The target was a DUF3783 domain-containing protein from Anaerosporobacter.

Target sequence: MEKILLFQSKEATNIRKIATPMHIKVVEVEVSQFKQTLGKLAGYDKEEEDIVYEGEAPEGSLMVFCDFTESHFNTMLQKMRAAKIPMTYKAVMTAVNRTWDVFHMYEEMEMERKAYENRK

Starting nanobody, numbered sequentially along its chain: QVQLQESGGGLVQAGGSLRLSCAASGIPLDTALAAWYRQTPGKQRERIAIIKFNGSIEYVDSVKGRFTISRDDAKNTMYLQMNSLIPEDTAVYYCNLKRFFLGELEDFWGRGTQVTVSS

Folding the sequences together gives this model.
């Protein structure tokens, strides 16, 4: 099932306006859940005891695309661009990052951005 | 710096088998969407097999049951096992990877390998 995990974004309503017509579920994740893996947050992995996180949030918003078709990727990205929806990081869930917690995902996204920036 | 190299094409009799390989460098296959396409002259490329980002596999109906896509993550190589070949399978076969990077879906293509199935 196609879904979006959404982290620290004020744009959930605008994202749903694009996602709902394509039958894509939007899951808003609370900071208290950030020690859970992406796979558990998406409902793909069995729930174990939840670790409640009580510290500071990482900086920036994050959007994780889960099980998207290529057509829906293209539509989602194009419409977000046209509507000027801000998003610090966008990622796709893979077999590798499904096991990462949200903090690990944020670290990888920032490392990716810095590596690209340094090569320009 | 992403490079894809197809191999394993050639001439084969109808009913025969071939195994195509796509060796990838500069991108780990297990982080990408990986697909085989084919193209005959004058027609658009068609996707015939795919390993999605989540690892699930799909085929178009015309090859389902005859072709098998797989990958070897240790060799960073994708394969297409083609059995029960028919002349209609004659085409240039392309390896395709898609990577989601910095908010964009990037496309990478190999140069293609010719498969010719004679009756």

All structures and effects on binding described here came from a prediction model, and none was measured in the laboratory.

The first mutant of the nanobody carried F53->S/N54->R/L102->M/E104->I. In CDR2, F53 had packed against target F73, V92 and T94, and N54 had hydrogen-bonded to target D67. In CDR3, L102 had touched target E112 and Y116, while E104 had no stable partner. Predicted binding was essentially unchanged, and the starting design remained the current lead. In a shifted pose, S53 hydrogen-bonded to target D67 and M93, R54 formed a salt bridge with D67, and binder L33 moved against F73 and V92. These contacts may have offset the loss of the aromatic ring.

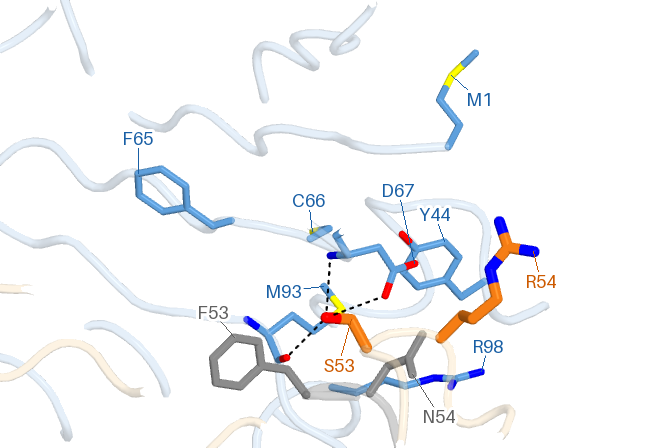
F53->S/N54->R near target Y44, D67 and M93, with the old binder overlaid on the new pose; old side chains are gray, new ones orange and target residues blue. Each close-up shows one of several predicted models, with close polar atoms joined by dashes; the discussion ignores those that don't recur across predictions.

D30->V/T31->Y/F101->N/L102->K altered CDR1 and CDR3 together. D30 had rested on target V96, T31 had grazed T94, and F101 and L102 had both packed against target E112 and Y116. Predicted binding was much weaker, and the model could not place the mutant reliably. Putting two polar side chains at the hydrophobic tip of CDR3 was a plausible cause, although the CDR1 edits could also have contributed.

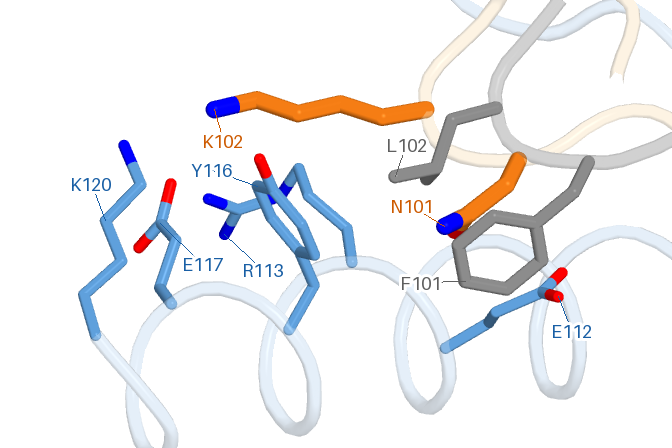
F101->N/L102->K beside target E112, R113 and Y116.

F100->W/L102->S/E104->Y included the residue at the center of the CDR3 contact. F100 had nestled among target F65, F73, L77, K90, A91 and V92, with L102 against E112 and Y116 and E104 free. The edits were expected to hurt severely, and no dependable pose emerged. Tryptophan may have been too large for this mostly hydrophobic pocket, but its effect could not be separated from the others.

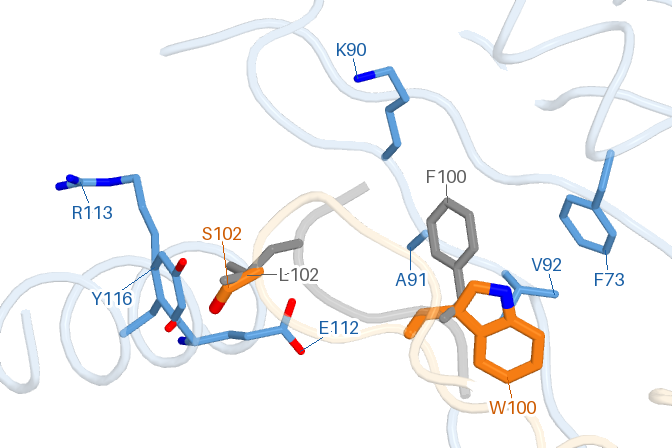
F100->W/L102->S overlaid on the earlier pose, with target F73, V92, E112 and Y116.

The single edit N54->L replaced the amide that had hydrogen-bonded to target D67. Predicted binding was stronger, and this mutant became the current lead. L54 packed against target Y44, D67, M93 and T94, while binder K52 formed a salt bridge with D67. Leucine probably covered nonpolar surface that asparagine had left unused, and the target's aspartate still had a polar partner.

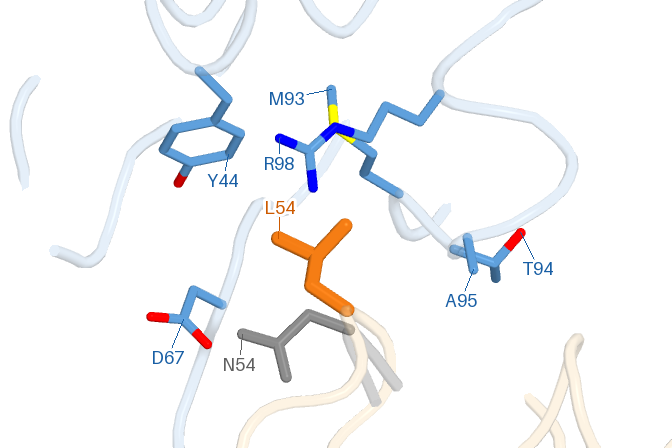
N54->L among target Y44, D67, M93 and T94.

F53->Y/F101->H/L102->Q/L105->S made four hydrophobic positions more polar. F53 had touched target F73 and V92 and shared a backbone hydrogen bond with A95. F101 had touched target E112, L102 both E112 and Y116, and L105 F73. The combination was expected to hurt and was not kept. H101 and Q102 retained their neighbors, but Y53 left target F73, S105 only skimmed it, and binder F100 lost target F65. Poorer coverage of this hydrophobic patch was a likely explanation.

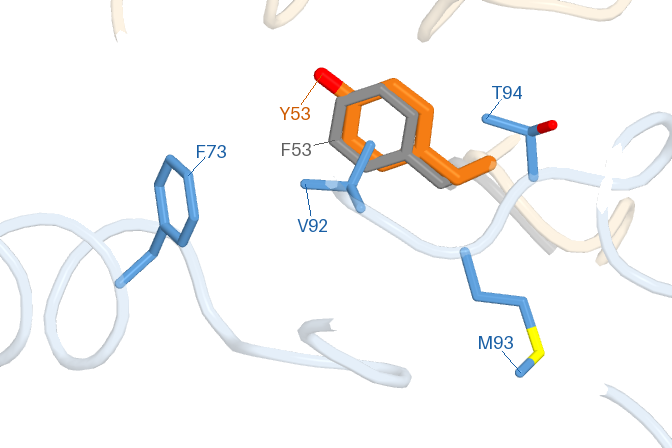
F53->Y near target F73, V92 and T94.

K52->N removed the lysine that had formed a salt bridge with target D67. Predicted binding stayed about the same, as did the current lead. N52 made only marginal contact with D67, so the salt bridge apparently added little, as is common for charge pairs that must compete with water.

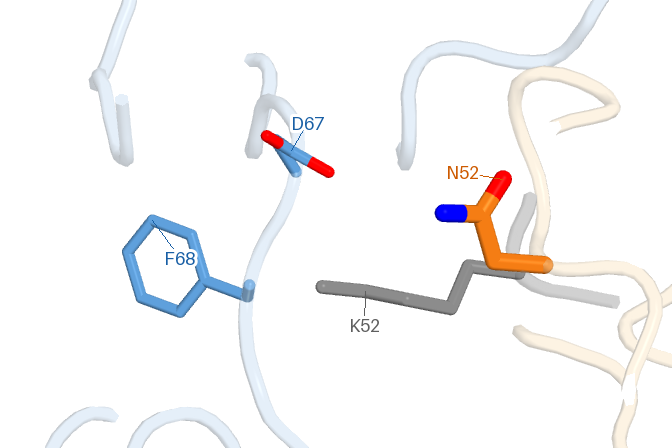
K52->N beside target D67 and F68.

D30->N/L54->R/F101->Y/L102->F touched all three loops. D30 had contacted target V96, L54 the patch around Y44 and M93, F101 E112, and L102 both E112 and Y116. The result was far weaker predicted binding, with no trustworthy pose. Losing the leucine packing at 54 probably contributed. However, arginine had been accommodated there in the first mutant, so it could not be assumed to explain the whole loss.

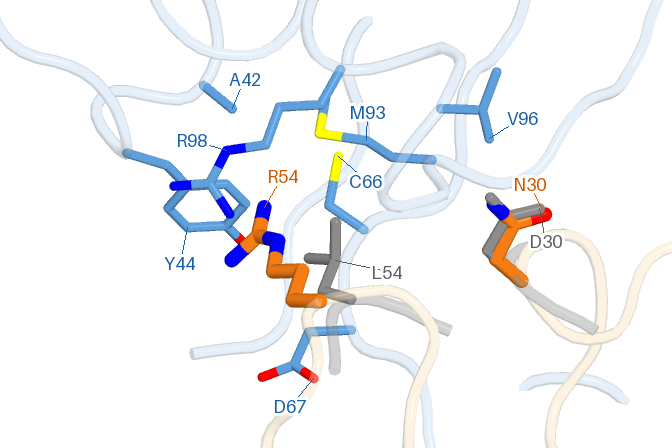
D30->N/L54->R overlaid on the earlier pose, with target Y44, D67, M93 and V96.

In D30->S/K52->N/F53->Y/F100->L, the outgoing D30 had touched target V96, K52 had paired with D67, F53 had packed on F73 and V92, and F100 had filled the pocket beside F73. These edits were expected to help, and all four passed into the current lead. L100 kept target F65, F73, K90 and A91 but released L77 and V92, while binder L105 gained target N74 and L77. Y53 retained V92 and the backbone bond to A95, and S30 and N52 made only light contact. Repacking of CDR3 may have helped, but the contacts did not clearly explain the gain.

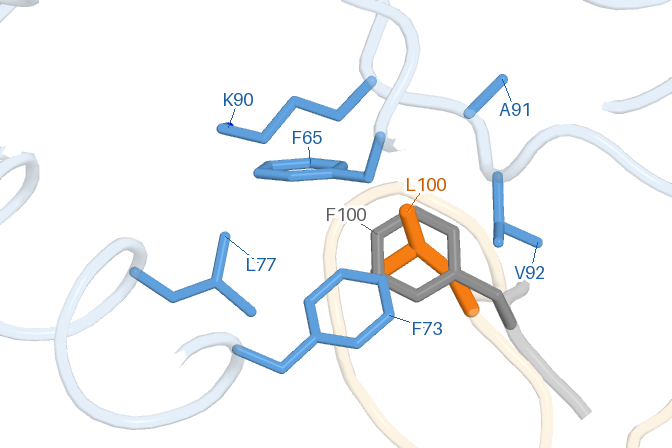
F100->L among target F65, F73, L77, K90, A91 and V92.

S30->N/L54->H/L102->M followed. S30 had brushed target T94 and V96, L54 had packed against Y44, M93 and T94, and L102 against E112, R113 and Y116. Predicted binding was much weaker. N30 remained peripheral and M102 kept the leucine's neighbors, adding a backbone hydrogen bond to target E112, whereas H54 touched only D67. The lost packing at 54 was therefore the most likely cause.

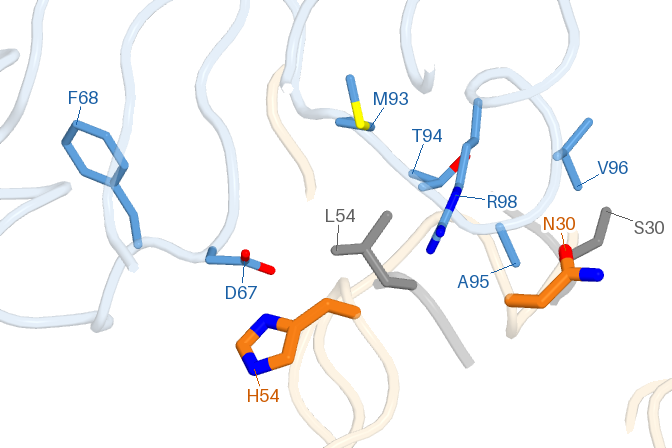
S30->N/L54->H near target D67, M93, T94 and V96.

S30->R placed a long, charged side chain where serine had only brushed target T94 and V96. The edit was expected to make little difference and was not retained. R30 lay against V96 without forming a salt bridge, and binder L105 lost target N74. Position 30 seemed to be a tolerant site at the rim of the interface.

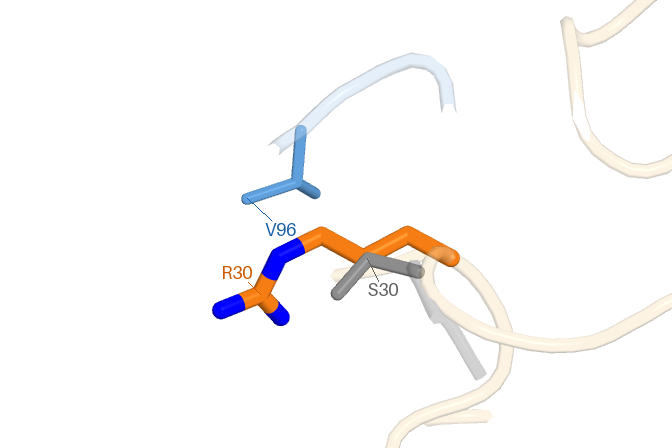
S30->R beside target V96.

Y53->L/L54->Y/L100->R/F101->Y changed adjacent pairs in CDR2 and CDR3. Y53 had contacted target V92 and A95, L54 the Y44 patch, L100 the F73 pocket, and F101 E112 and Y116. Predicted binding became far weaker, and the complex could not be modelled with confidence. Burying arginine in a hydrophobic pocket next to target K90 would probably be costly, and tyrosine may have fitted poorly at 54.

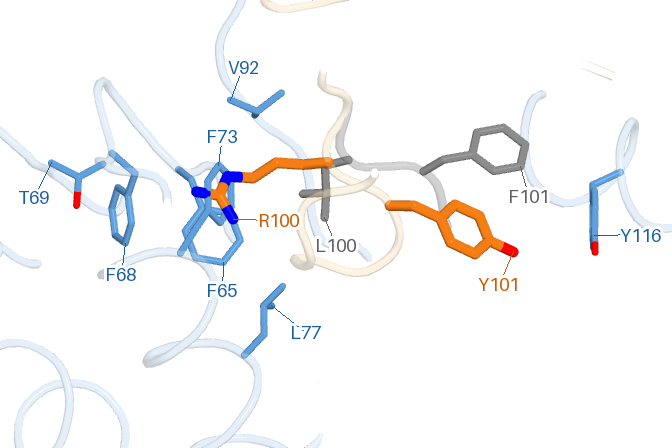
L100->R/F101->Y overlaid on the earlier pose, with target F65, F73, L77 and Y116.

S30->G/Y53->T/L54->G/L102->A shortened four side chains. S30 had lain near target T94 and V96, Y53 on V92, L54 on Y44, M93 and T94, and L102 on E112, R113 and Y116. This was expected to hurt greatly. The pose shifted, G54 had no lasting contact, and binder L105 left target N74 and L77. New hydrogen bonds from T53 to the backbone of target D67 and F68 apparently could not make up for the lost packing, and binder R99 also came close to the like-charged target R119.

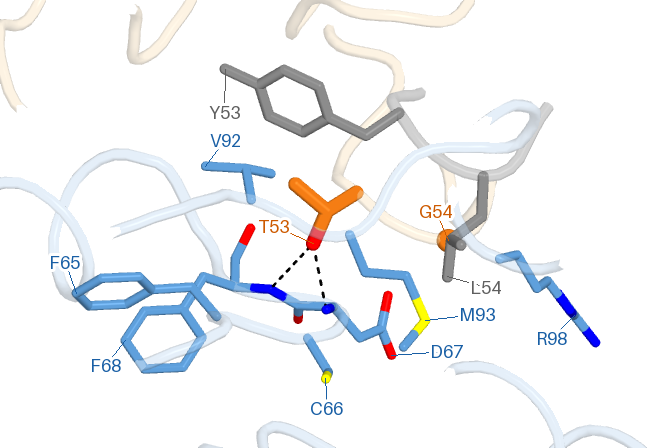
Y53->T/L54->G near target D67, F68, V92 and M93.

In N52->G/Y53->E/L100->I, N52 had been in slight contact with target D67, Y53 had packed on V92, and L100 had sat among F65, F73, K90 and A91. Predicted binding was much weaker, with no reliable placement. Glutamate would bring a negative charge to a hydrophobic surface near target D67, and isoleucine, branched close to the backbone, might fit the pocket differently from leucine. Neither idea was tested alone.

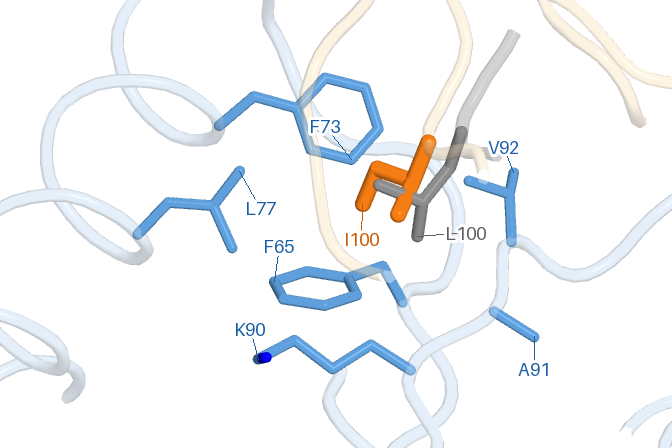
L100->I among target F65, F73, L77 and V92.

L54->F exchanged the leucine on target Y44, M93 and T94 for a larger hydrophobic residue. On its own, the edit was expected to hurt substantially. F54 kept Y44 and M93 and reached C66 and D67, but lost T94. Elsewhere, binder R47 formed a salt bridge with target E70, and binder L102 regained its backbone bond to E112. The contacts did not account for so large a loss, which suggested that shape mattered at 54 as well as hydrophobicity.

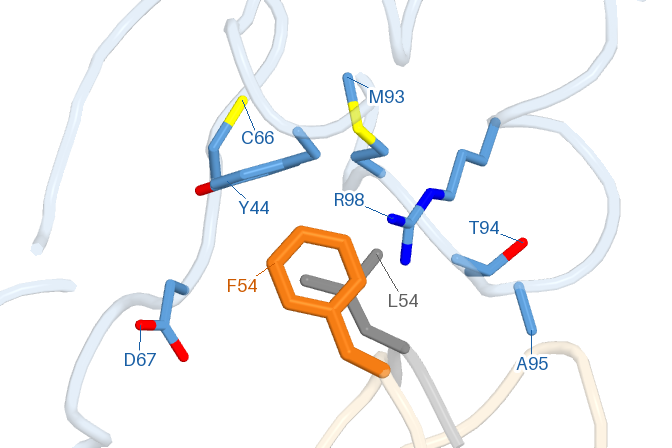
L54->F among target Y44, C66, D67, M93 and T94.

Y53->N/L54->F/L102->G/E104->Y combined that edit with three others. Y53 had contacted target V92 and A95, L54 the Y44 patch, and L102 E112, R113 and Y116, while E104 had just reached R81. Predicted binding was again far weaker than for the current lead. N53 and G102 traded packing for hydrogen bonds, to target M93 and E112 respectively, and Y104 packed on Y116. F54 again missed T94 and, given its effect alone, may have been enough to cause the loss.

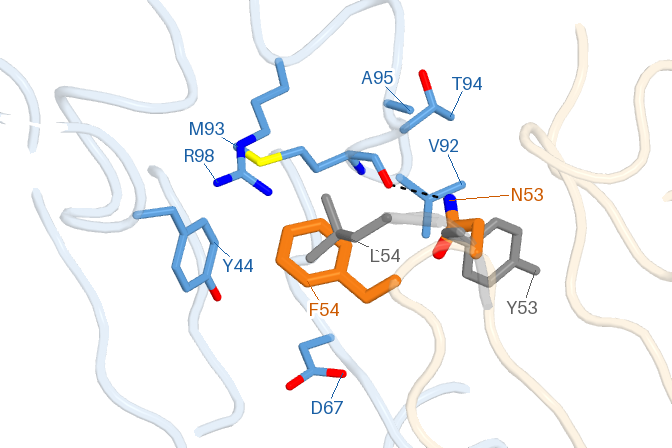
Y53->N/L54->F near target Y44, D67, V92 and M93.

T31->R/L33->F/L100->F changed two CDR1 residues and restored the original residue at 100. T31 had grazed target T94, L33 had no consistent contact, and L100 had touched F65, F73, K90 and A91. Predicted binding was stronger, making this mutant the current lead. R31 formed a salt bridge with target E112, F33 packed on T69, E70 and F73, and F100 contacted F73, L77, K90 and V92. Binder R47 and I50 also engaged target E70, although Y53 lost its backbone bond to A95. Recruiting CDR1 probably broadened the interface, but no single edit could be credited.

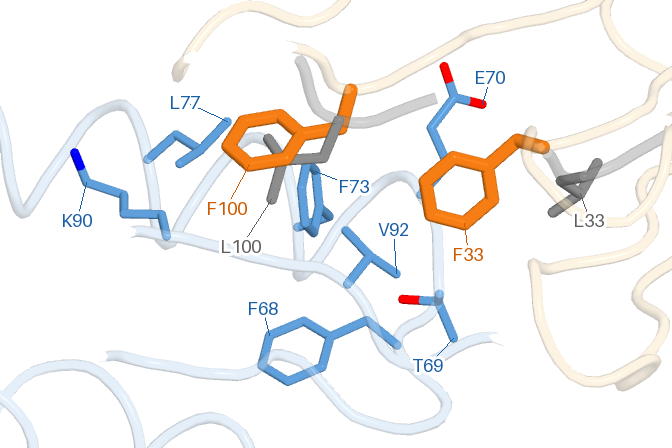
L33->F/L100->F near target T69, E70, F73, L77 and V92.

Y53->W/F100->Y/L102->F enlarged three side chains. Y53 had packed on target V92 and T94, F100 in the F73 pocket, and L102 on E112 and Y116. The edits were expected to hurt, and the current lead was retained. W53 exchanged target T94 for F73, F102 exchanged E112 for R113, and Y100 kept the pocket contacts and added A91. Burying the tyrosine hydroxyl may have been unfavorable, though the contacts gave no clear explanation.

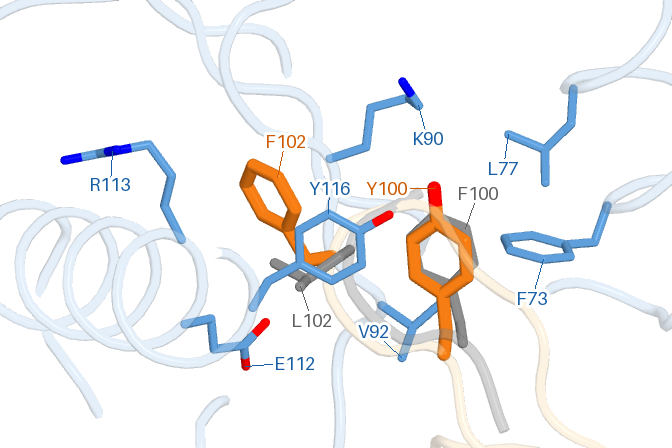
F100->Y/L102->F near target F73, L77, R113 and Y116.

The best design overall was thus the T31->R/L33->F/L100->F mutant, which differed from the start by D30->S/T31->R/L33->F/K52->N/F53->Y/N54->L. Its predicted binding was far stronger than that of the starting nanobody, and its interface was modelled with confidence.

Final sequence: QVQLQESGGGLVQAGGSLRLSCAASGIPLSRAFAAWYRQTPGKQRERIAIINYLGSIEYVDSVKGRFTISRDDAKNTMYLQMNSLIPEDTAVYYCNLKRFFLGELEDFWGRGTQVTVSS

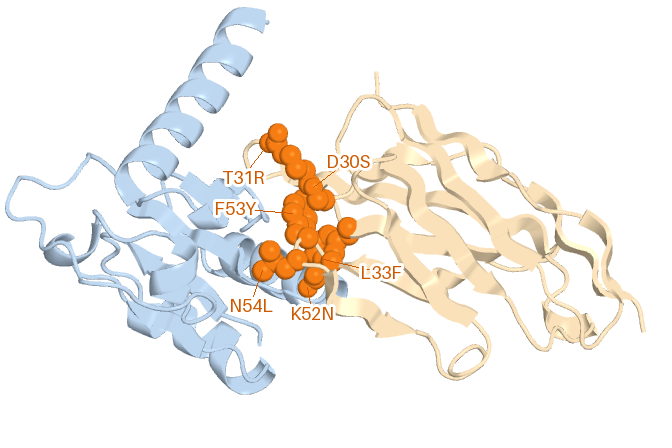
The final complex, with the target pale blue, the binder pale orange and side chains that differ from the start shown as orange spheres.

Overall, the predictions favored hydrophobic coverage of the target surface around F73, L77 and V92, supplied by phenylalanine or leucine at binder position 100, an aromatic residue at 53, L105 and, in the best design, F33. The clearest preference was for leucine at 54, against target Y44, M93 and T94, where it outperformed both asparagine and phenylalanine in single edits. Binder F101 and L102 covered the target helix bearing E112 and Y116. Around this core, the best design paired binder R31 with target E112, R47 and K98 with E70, and E104 with R81, while binder N52 and S56 hydrogen-bonded to D67. Positions 30 and 52 tolerated some change. The predictions argued against a ring at 54 and, less certainly because the edits came in groups, against charged or larger residues at 100 and against giving up hydrophobic packing for extra hydrogen bonds.